Nanobody design against a Streptomyces oxidoreductase

The target was an NAD(P)-dependent oxidoreductase from Streptomyces.

Target sequence: MATVGAAVRALGPAGPRVIHMGGGAGLLNDGGVRFFDAPGFPEEFKPYAIGQIQALDAYLALDEGVTWTYLSPPPVHFAPGERTGRYRTGLDRPVAGADGQARISYEDYAAALVDEIETPRHLNRRFTVG

Starting nanobody, numbered sequentially rather than by an antibody scheme: QVQLQESGGGLVQAGGSLRLSCAASGSDFSILRTGWYRQAPGKQRELLASIFSQGSTNYADSVKDRFTISRDNAKNTVYLQINSLKPEDTAVYYCNSRLRLEDDLIEEYWGQGTQVTVSS

The two are predicted to dock like this:
């Protein structure tokens, strides 16, 4: 599993802003609990997950002067794969497919980032894809 | 089901012009971006121009002085005006659109292409 946690400054139709490649551990499971807080969350990933959750909290606390977007990948199934050009968006919960699992390739996640840069739809907001 | 159809290609003498059209058909979609591409035999497909939902445009350096992308929202059609054509512009020209469908689905669609042949 690889999670990309970088912030990118972009100039697009909405003006200058920060686009943050976030983490999925802060998304809510079916029970309304963060994946980070659910039993069995791997200890080796906790420092990264904490950093990404703290980054999101910092963005949510901003008043003005910075426009931001934070894109969470799915909490588990985020890996290299095929660029299909197809994904769904969601807000605070993973976007599950027909098998009940949220997944996206790195390539389609990148396509979603580019789409959001070129056509902003989630200003001052976290969203997710799958 | 959404479909894209290119038209407006053909045979033209060097120095001439063509206006290519990309018409989107179907219902319950919004267009995030449409791009025009071309592919000559033995070469990779290259992006020429894009137009985004809010009207902004972007051009490849190789064509920015000769090509103009525009759209007619009432007809769901994107145009590529290609002027001062040269034999090296000979290629199949494709449109590609990224659409938002129902249930926040994003999908990519390609047309079948239209041939442009520039004679010297």
């Amino acid at each position: 599993m690889a999670t990309v946690g970088a912030a990118v400054r972009a100039l697009g139709p909405a003006g200058p802003r920060v686009i943050h490649m976030g983490g999925g551990a802060g998304l809510l499971n079916d029970g309304g609990v963060r994946f980070f807080d659910a039993p069995g969350f791997p200890e080796e990933f906790k420092p990264y997950a904490i950093g990404q959750i703290q980054a999101l909290d910092a963005y949510l606390a901003l008043d003005e002067g910075v426009t931001w977007t934070y894109l969470s990948p799915p909490p588990v199934h985020f890996a290299p794969g095929e660029r299909t050009g197809r994904y769904r968006t969601g807000l605070d919960r993973p976007v599950a497919g027909a098998d009940g699992q949220a997944r996206i390739s790195y390539e389609d996640y990148a396509a979603a980032l580019v789409d959001e840069i070129e056509t902003p739809r989630h200003l001052n907001r976290r969203f997710t894809v799958g | 089901q959404v479909q894209l159809q290119e038209s407006g290609g053909g045979l033209v003498q060097a120095g001439g012009s063509l206006r290519l059209s990309c018409a989107a058909s179907g219902s319950d979609f919004s267009i995030l971006r449409t791009g025009w591409y071309r592919q000559a035999p033995g070469k990779q497909r290259e992006l020429l121009a894009s137009i985004f939902s809010q009207g902004s445009t972007n051009y490849a350096d190789s064509v920015k002085d000769r090509f103009t992308i525009s759209r007619d929202n009432a007809k769901n059609t994107v145009y590529l005006q290609i002027n001062s054509l040269k034999p090296e512009d000979t290629a199949v020209y494709y449109c590609n659109s990224r659409l938002r469908l129902e249930d926040d689905l994003i999908e990519e669609y390609w047309g079948q292409g239209t041939q442009v042949t520039v004679s010297s």

All structures and binding effects described here were predicted by computation, and none was measured.

1. F52I+R98E was predicted to destabilize the complex severely, so the starting design remained the parent. In the parent, binder F52 in CDR2 lay against target E118, and binder R98 in CDR3 formed a salt bridge with D115 on a target helix. The mutant could not be placed reliably on the target. A glutamate facing D115 would plausibly turn attraction into repulsion, although R98E was not tested alone.

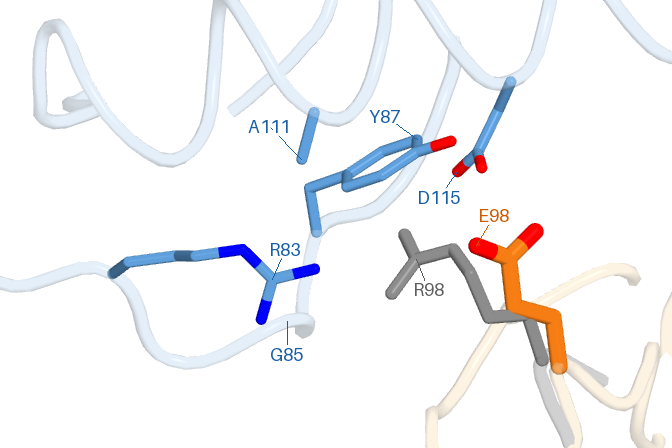
R98E laid onto the parent's pose near target R83 and D115, with the old side chain gray, the new one orange and target residues blue. Only one of the repeated predictions is pictured each time, with dashes for its possible hydrogen bonds; the description keeps to bonds found in a majority of the models.

2. R100L increased predicted affinity and was carried forward. The binder's CDR3 arginine had rested against target R121, putting two positive charges close together. Leucine kept that contact without the charge, which probably relieved repulsion. Elsewhere, binder E108 gained a backbone hydrogen bond with target G85, while binder D104 stopped packing against target T89.

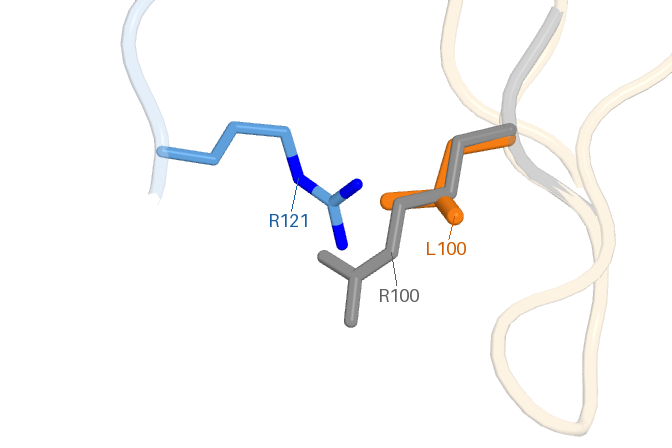
R100L beside target R121.

3. With L100F+L105I, predicted affinity fell sharply, and the parent was kept. Phenylalanine still met target R121, but binder I105 touched only target R88, where leucine had spanned R86 and R88. The pose shifted, and binder D103 lost its backbone hydrogen bond to R88. Either the larger ring or isoleucine's branching near the backbone may have unsettled CDR3.

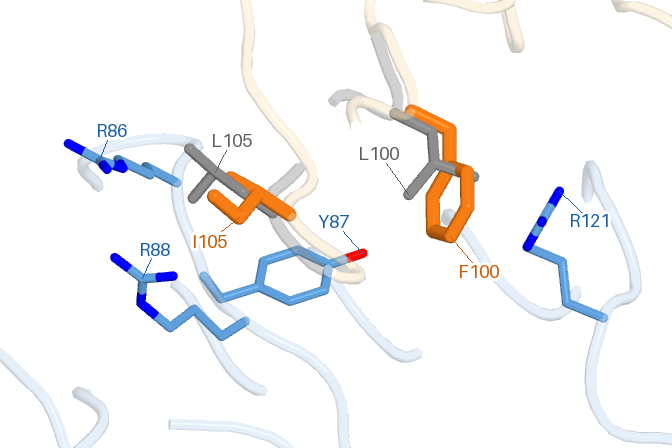
L100F+L105I with target R86, Y87, R88 and R121.

4. E108Q decreased predicted affinity and was dropped. In the parent, this CDR3 glutamate formed a salt bridge with target R83 and met target G85 through packing and a backbone hydrogen bond. Glutamine only grazed target T84 and G85. Because the two side chains are similar in size, the negative charge probably held this end of CDR3 against the target loop.

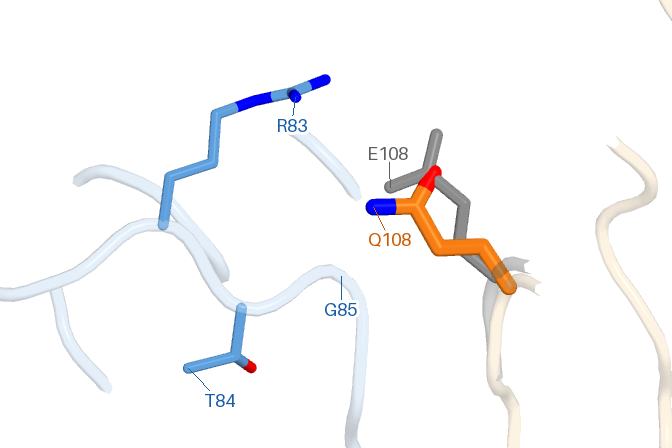
E108Q beside target R83, T84 and G85.

5. R33K left predicted affinity essentially unchanged, and the parent stayed. Lysine at this CDR1 position preserved the arginine's salt bridge with target E118, suggesting that either positive side chain could serve. The backbone hydrogen bond between binder E108 and target G85 disappeared at no evident cost.

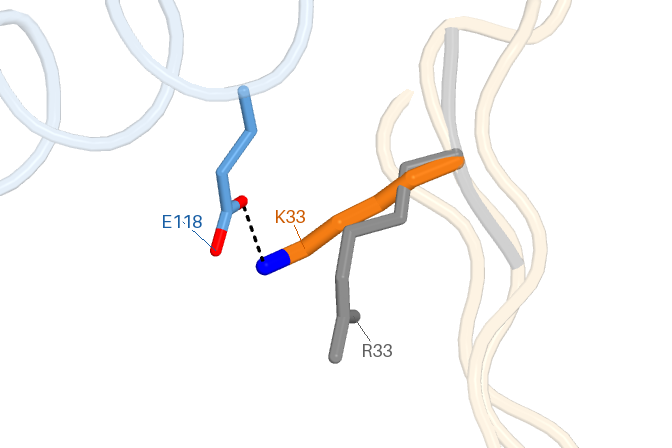
R33K beside target E118.

6. F52I+N58E was predicted to stabilize the complex, and this CDR2 mutant became the parent. Isoleucine retained the contact with target E118 and also reached target P13, whereas binder position 58 made no lasting contact before or after. Target T119 gained a hydrogen bond from binder S53 and lost one from the backbone of binder L32, and binder D104 packed against target T89 again. A better fit of isoleucine was a plausible cause, but a contribution from N58E could not be excluded. The result also cast more suspicion on R98E in mutant 1.

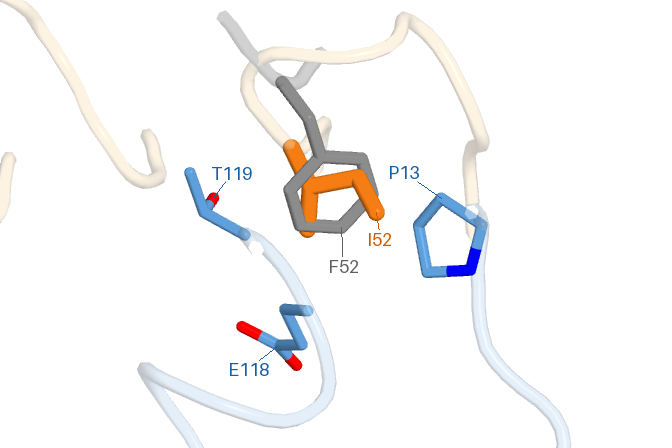
F52I with target P13, E118 and T119.

7. L100H+E102D+L105I lowered predicted affinity and was set aside. Histidine stayed against target R121, while the shorter binder D102 gave up a faint contact with target R88. As in mutant 3, binder I105 no longer reached target R86, and binder D103 lost its backbone hydrogen bond to R88. The repeated pattern pointed toward L105I, though position 100 had changed both times too.

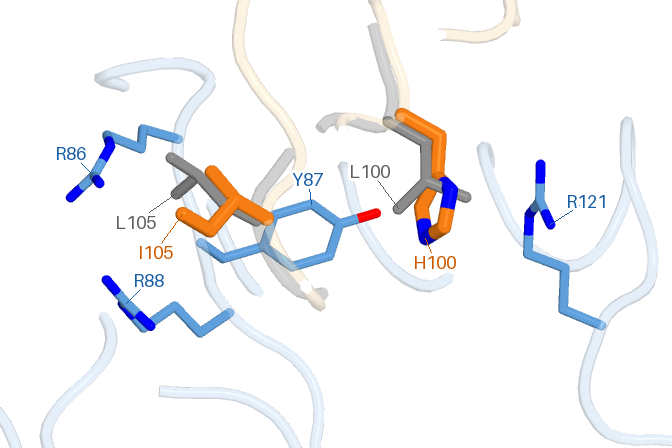
L100H+L105I with target R86, Y87, R88 and R121.

8. For I52F+Q54D+E102S, the decrease in predicted affinity was large, and no edit was retained. Phenylalanine kept target E118 but lost target P13, and binder D54 only brushed P13, where glutamine had packed. Binder S102 had no stable partner. The hydrogen bond to target T119 reverted from binder S53 to L32, and binder D104 lost its salt bridge with target R121. Looser CDR2 packing around P13 may have contributed, as may a new negative charge in the neighborhood of E118.

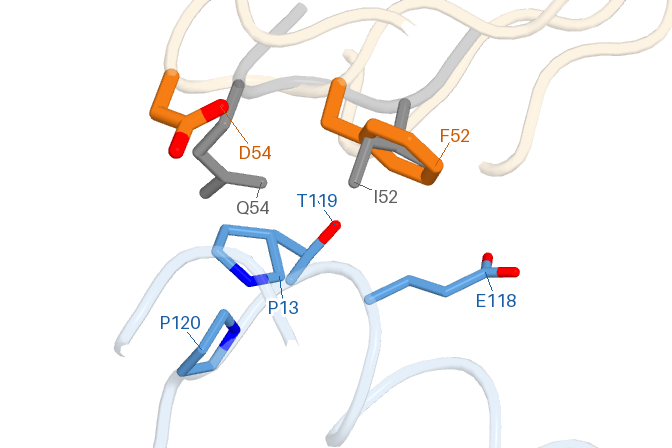
I52F+Q54D with target P13, E118, T119 and P120.

9. L100F+D103N+D104F was predicted to destabilize the complex greatly and was discarded. No dependable pose emerged, so only the parent's contacts offered clues. There, binder L100 lay against target R121, D103 made a backbone hydrogen bond to target R88, and D104 paired backbones with target T89 while bridging to R121. Two new aromatic rings may have crowded this region, and removing two acids probably reduced attraction to its arginines.

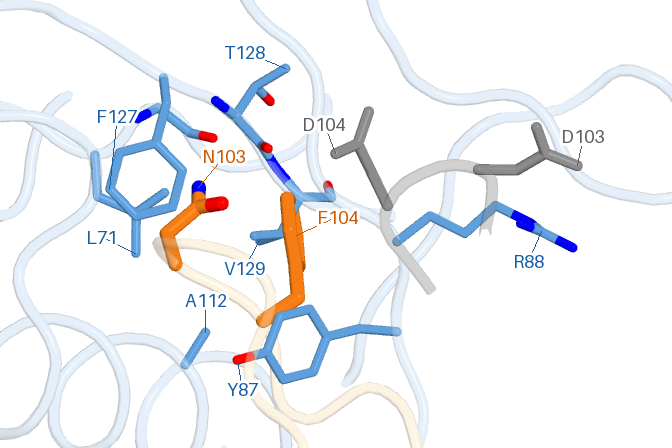
D103N+D104F laid onto the parent's pose, with target residues including Y87, R88 and F127.

10. L105I+E108Y brought a steep drop in predicted affinity, leaving the parent in place. This time isoleucine kept the leucine's contacts with both target R86 and R88. Tyrosine lay against target G85 but could not replace the salt bridge from binder E108 to target R83. That loss agreed with mutant 4, although the share due to L105I remained unknown.

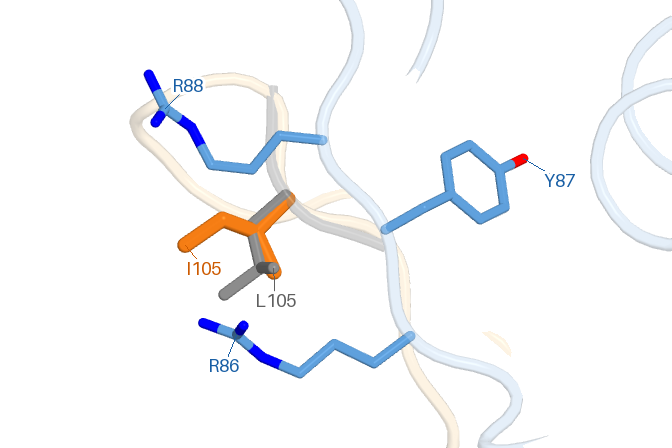
L105I with target R86, Y87 and R88.

11. R33K+E102P+I106V raised predicted affinity, and all three edits passed into the new parent. Binder K33 kept the salt bridge with target E118 and added packing against it. Binder V106 preserved the backbone pairing and packing with target Y87, and P102, like the glutamate, only skimmed target R88. The gain came despite the loss of the salt bridge between binder D104 and target R121, and the contacts did not clearly explain it. Since R33K alone had been neutral earlier, a loop stiffened by proline or a better fit of valine seemed possible.

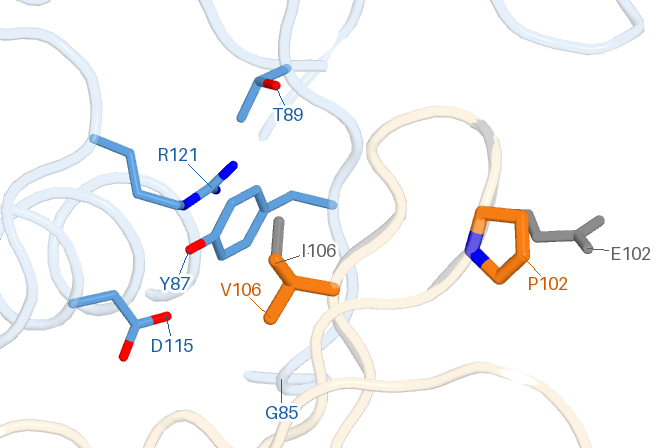
E102P+I106V with target G85, Y87, T89, D115 and R121.

12. S53R+P102N+D104T greatly decreased predicted affinity and was not adopted. The mutant had no reliable bound arrangement. In the parent, binder S53 hydrogen-bonded to target T119, P102 lay at the edge of target R88, and D104 sat against target T89. A bulky arginine, a more flexible loop or a branched residue in place of the acid could each have interfered.

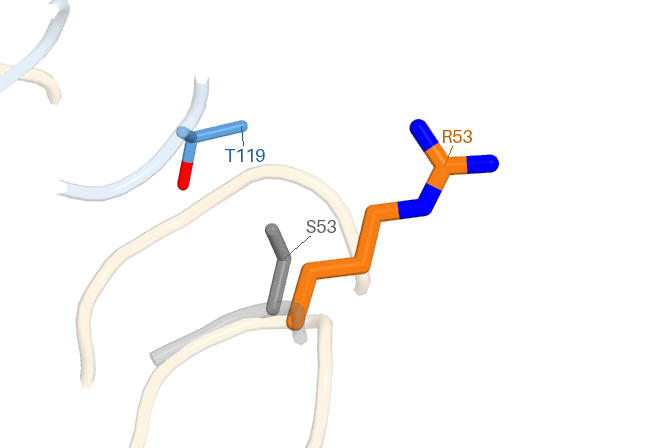
S53R laid onto the parent's pose beside target T119.

13. E107Y was predicted to destabilize the complex, so the glutamate stayed. Tyrosine at this CDR3 position still packed against target R86, but the salt bridge was gone. With no other contact changing, the comparison suggested that R86 was better served by an opposite charge than by an aromatic surface.

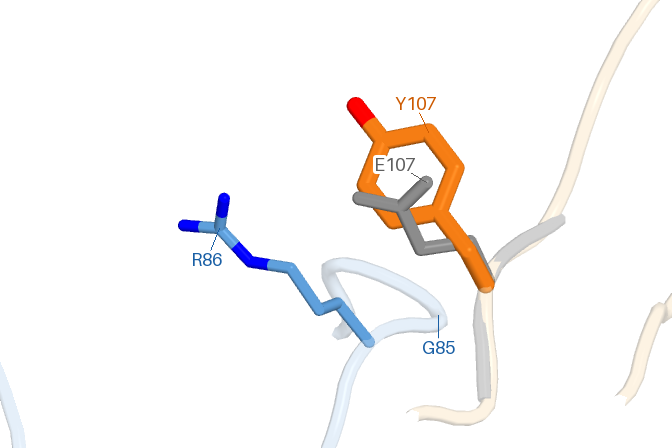
E107Y beside target G85 and R86.

14. S53G+D103E made no appreciable difference to predicted affinity and was not carried forward. Glycine gave up the serine's hydrogen bond to target T119. Binder E103 kept the backbone hydrogen bond to target R88 and added a salt bridge with it. Either the two effects cancelled or neither mattered much.

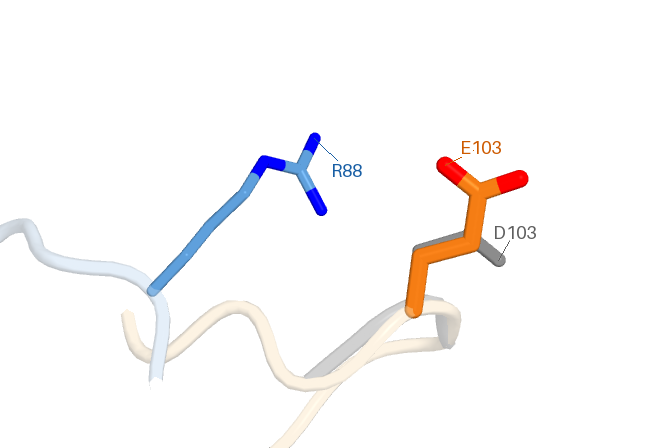
D103E beside target R88.

15. With S53D+L100I, predicted affinity held about level, and the parent was retained. Aspartate lost the hydrogen bond to target T119 and made only glancing contact. Isoleucine packed against target R121 as leucine had, and binder L32 gained a contact with target D115. Position 100 thus appeared to accept either aliphatic side chain.

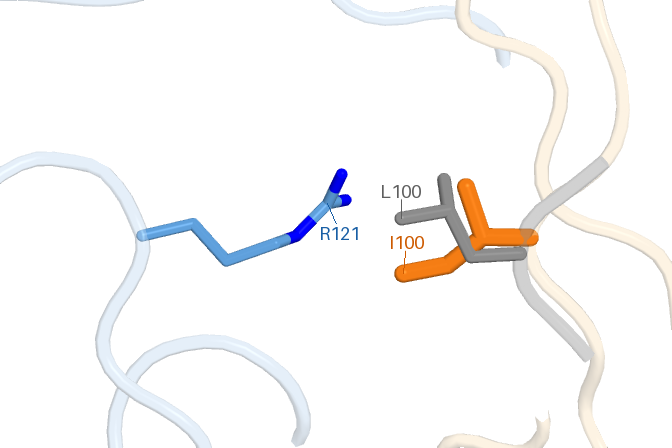
L100I beside target R121.

16. V106R was predicted to destabilize the complex strongly and was rejected. Arginine maintained the backbone pairing and packing with target Y87, and even added packing and a hydrogen bond with target T89. However, it brought a positive charge close to target R121, binder L100 lost its contact with R121, and binder S53 lost its hydrogen bond to target T119. Repulsion and crowding probably outweighed the new interactions.

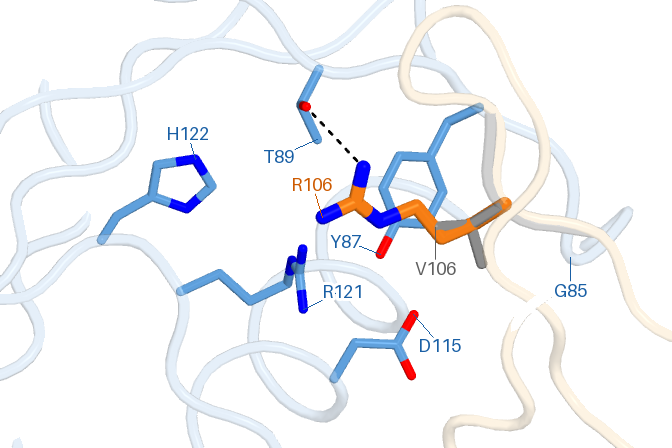
V106R with target residues including Y87, T89 and R121.

17. D103E alone left predicted affinity about where it was, and the parent stood. The longer acid again kept the backbone hydrogen bond to target R88 and formed a salt bridge with it. Such a bridge may barely repay the cost of ordering and desolvating two flexible side chains. Read alongside mutant 14, this implied that the hydrogen bond from binder S53 was also worth little.

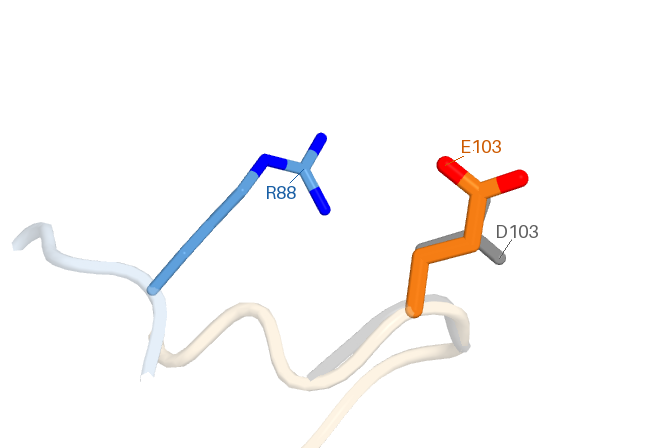
D103E with target R88.

18. Q54K+L105Q decreased predicted affinity, and neither edit was kept. Binder position 54 exchanged a faint contact with target P120 for equally faint ones with target L11, G12 and E118. Binder Q105 retained target R88 but lost R86, and binder D104 traded packing against target T89 for a backbone hydrogen bond to it. Glutamine may have covered the nonpolar stems of the two arginines less well than leucine, though the edits were not separated.

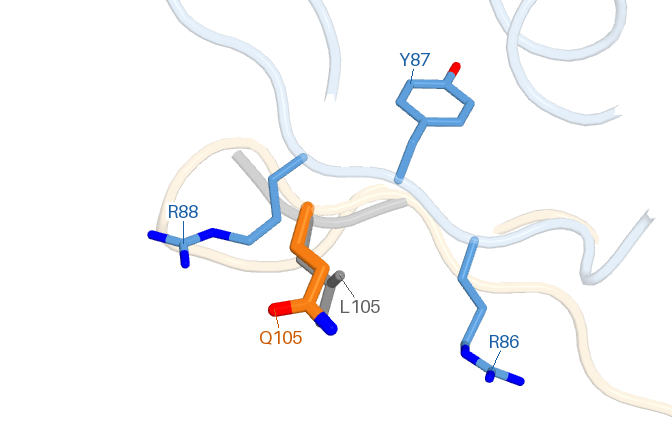
L105Q with target R86, Y87 and R88.

The best design overall was mutant 11, which carried R33K+F52I+N58E+R100L+E102P+I106V relative to the start. Its predicted affinity was far higher than that of the starting nanobody, and its interface was modelled with confidence.

Final sequence: QVQLQESGGGLVQAGGSLRLSCAASGSDFSILKTGWYRQAPGKQRELLASIISQGSTEYADSVKDRFTISRDNAKNTVYLQINSLKPEDTAVYYCNSRLLLPDDLVEEYWGQGTQVTVSS

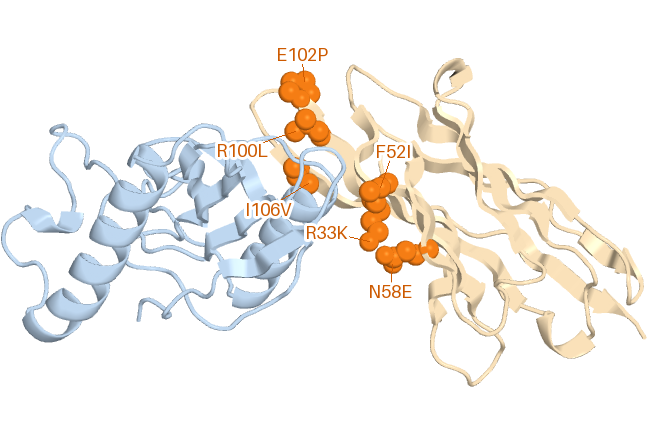
The final complex, with the target pale blue, the binder pale orange and the side chains that differ from the start as orange spheres.

The predictions favored a CDR3 that ran along the target's arginine-rich stretch from R83 to T89, with binder positions 104 and 106 pairing backbones with target T89 and Y87. Single edits supported acids at binder 107 and 108, facing target R86 and R83. Aliphatic residues suited the positions near target R121: leucine or isoleucine at binder 100, and a compact side chain such as valine at 106. Evidence from combined edits also favored keeping binder L105 across target R86 and R88, binder R98 opposite target D115, and aspartate at 104.

At target E118, the predictions favored a basic residue at binder 33 together with isoleucine at 52, although I52, like binder E58, P102 and V106, improved the design only in company. Binder position 103 accepted either acid, and 53 appeared to tolerate glycine or aspartate. The clearest things to avoid were arginine at binder 100 or 106 and loss of the negative charge at 107 or 108. Every mutant with a ring at 100 or a replacement for R98, D104 or L105 also lost predicted affinity, but none of those edits was tested alone.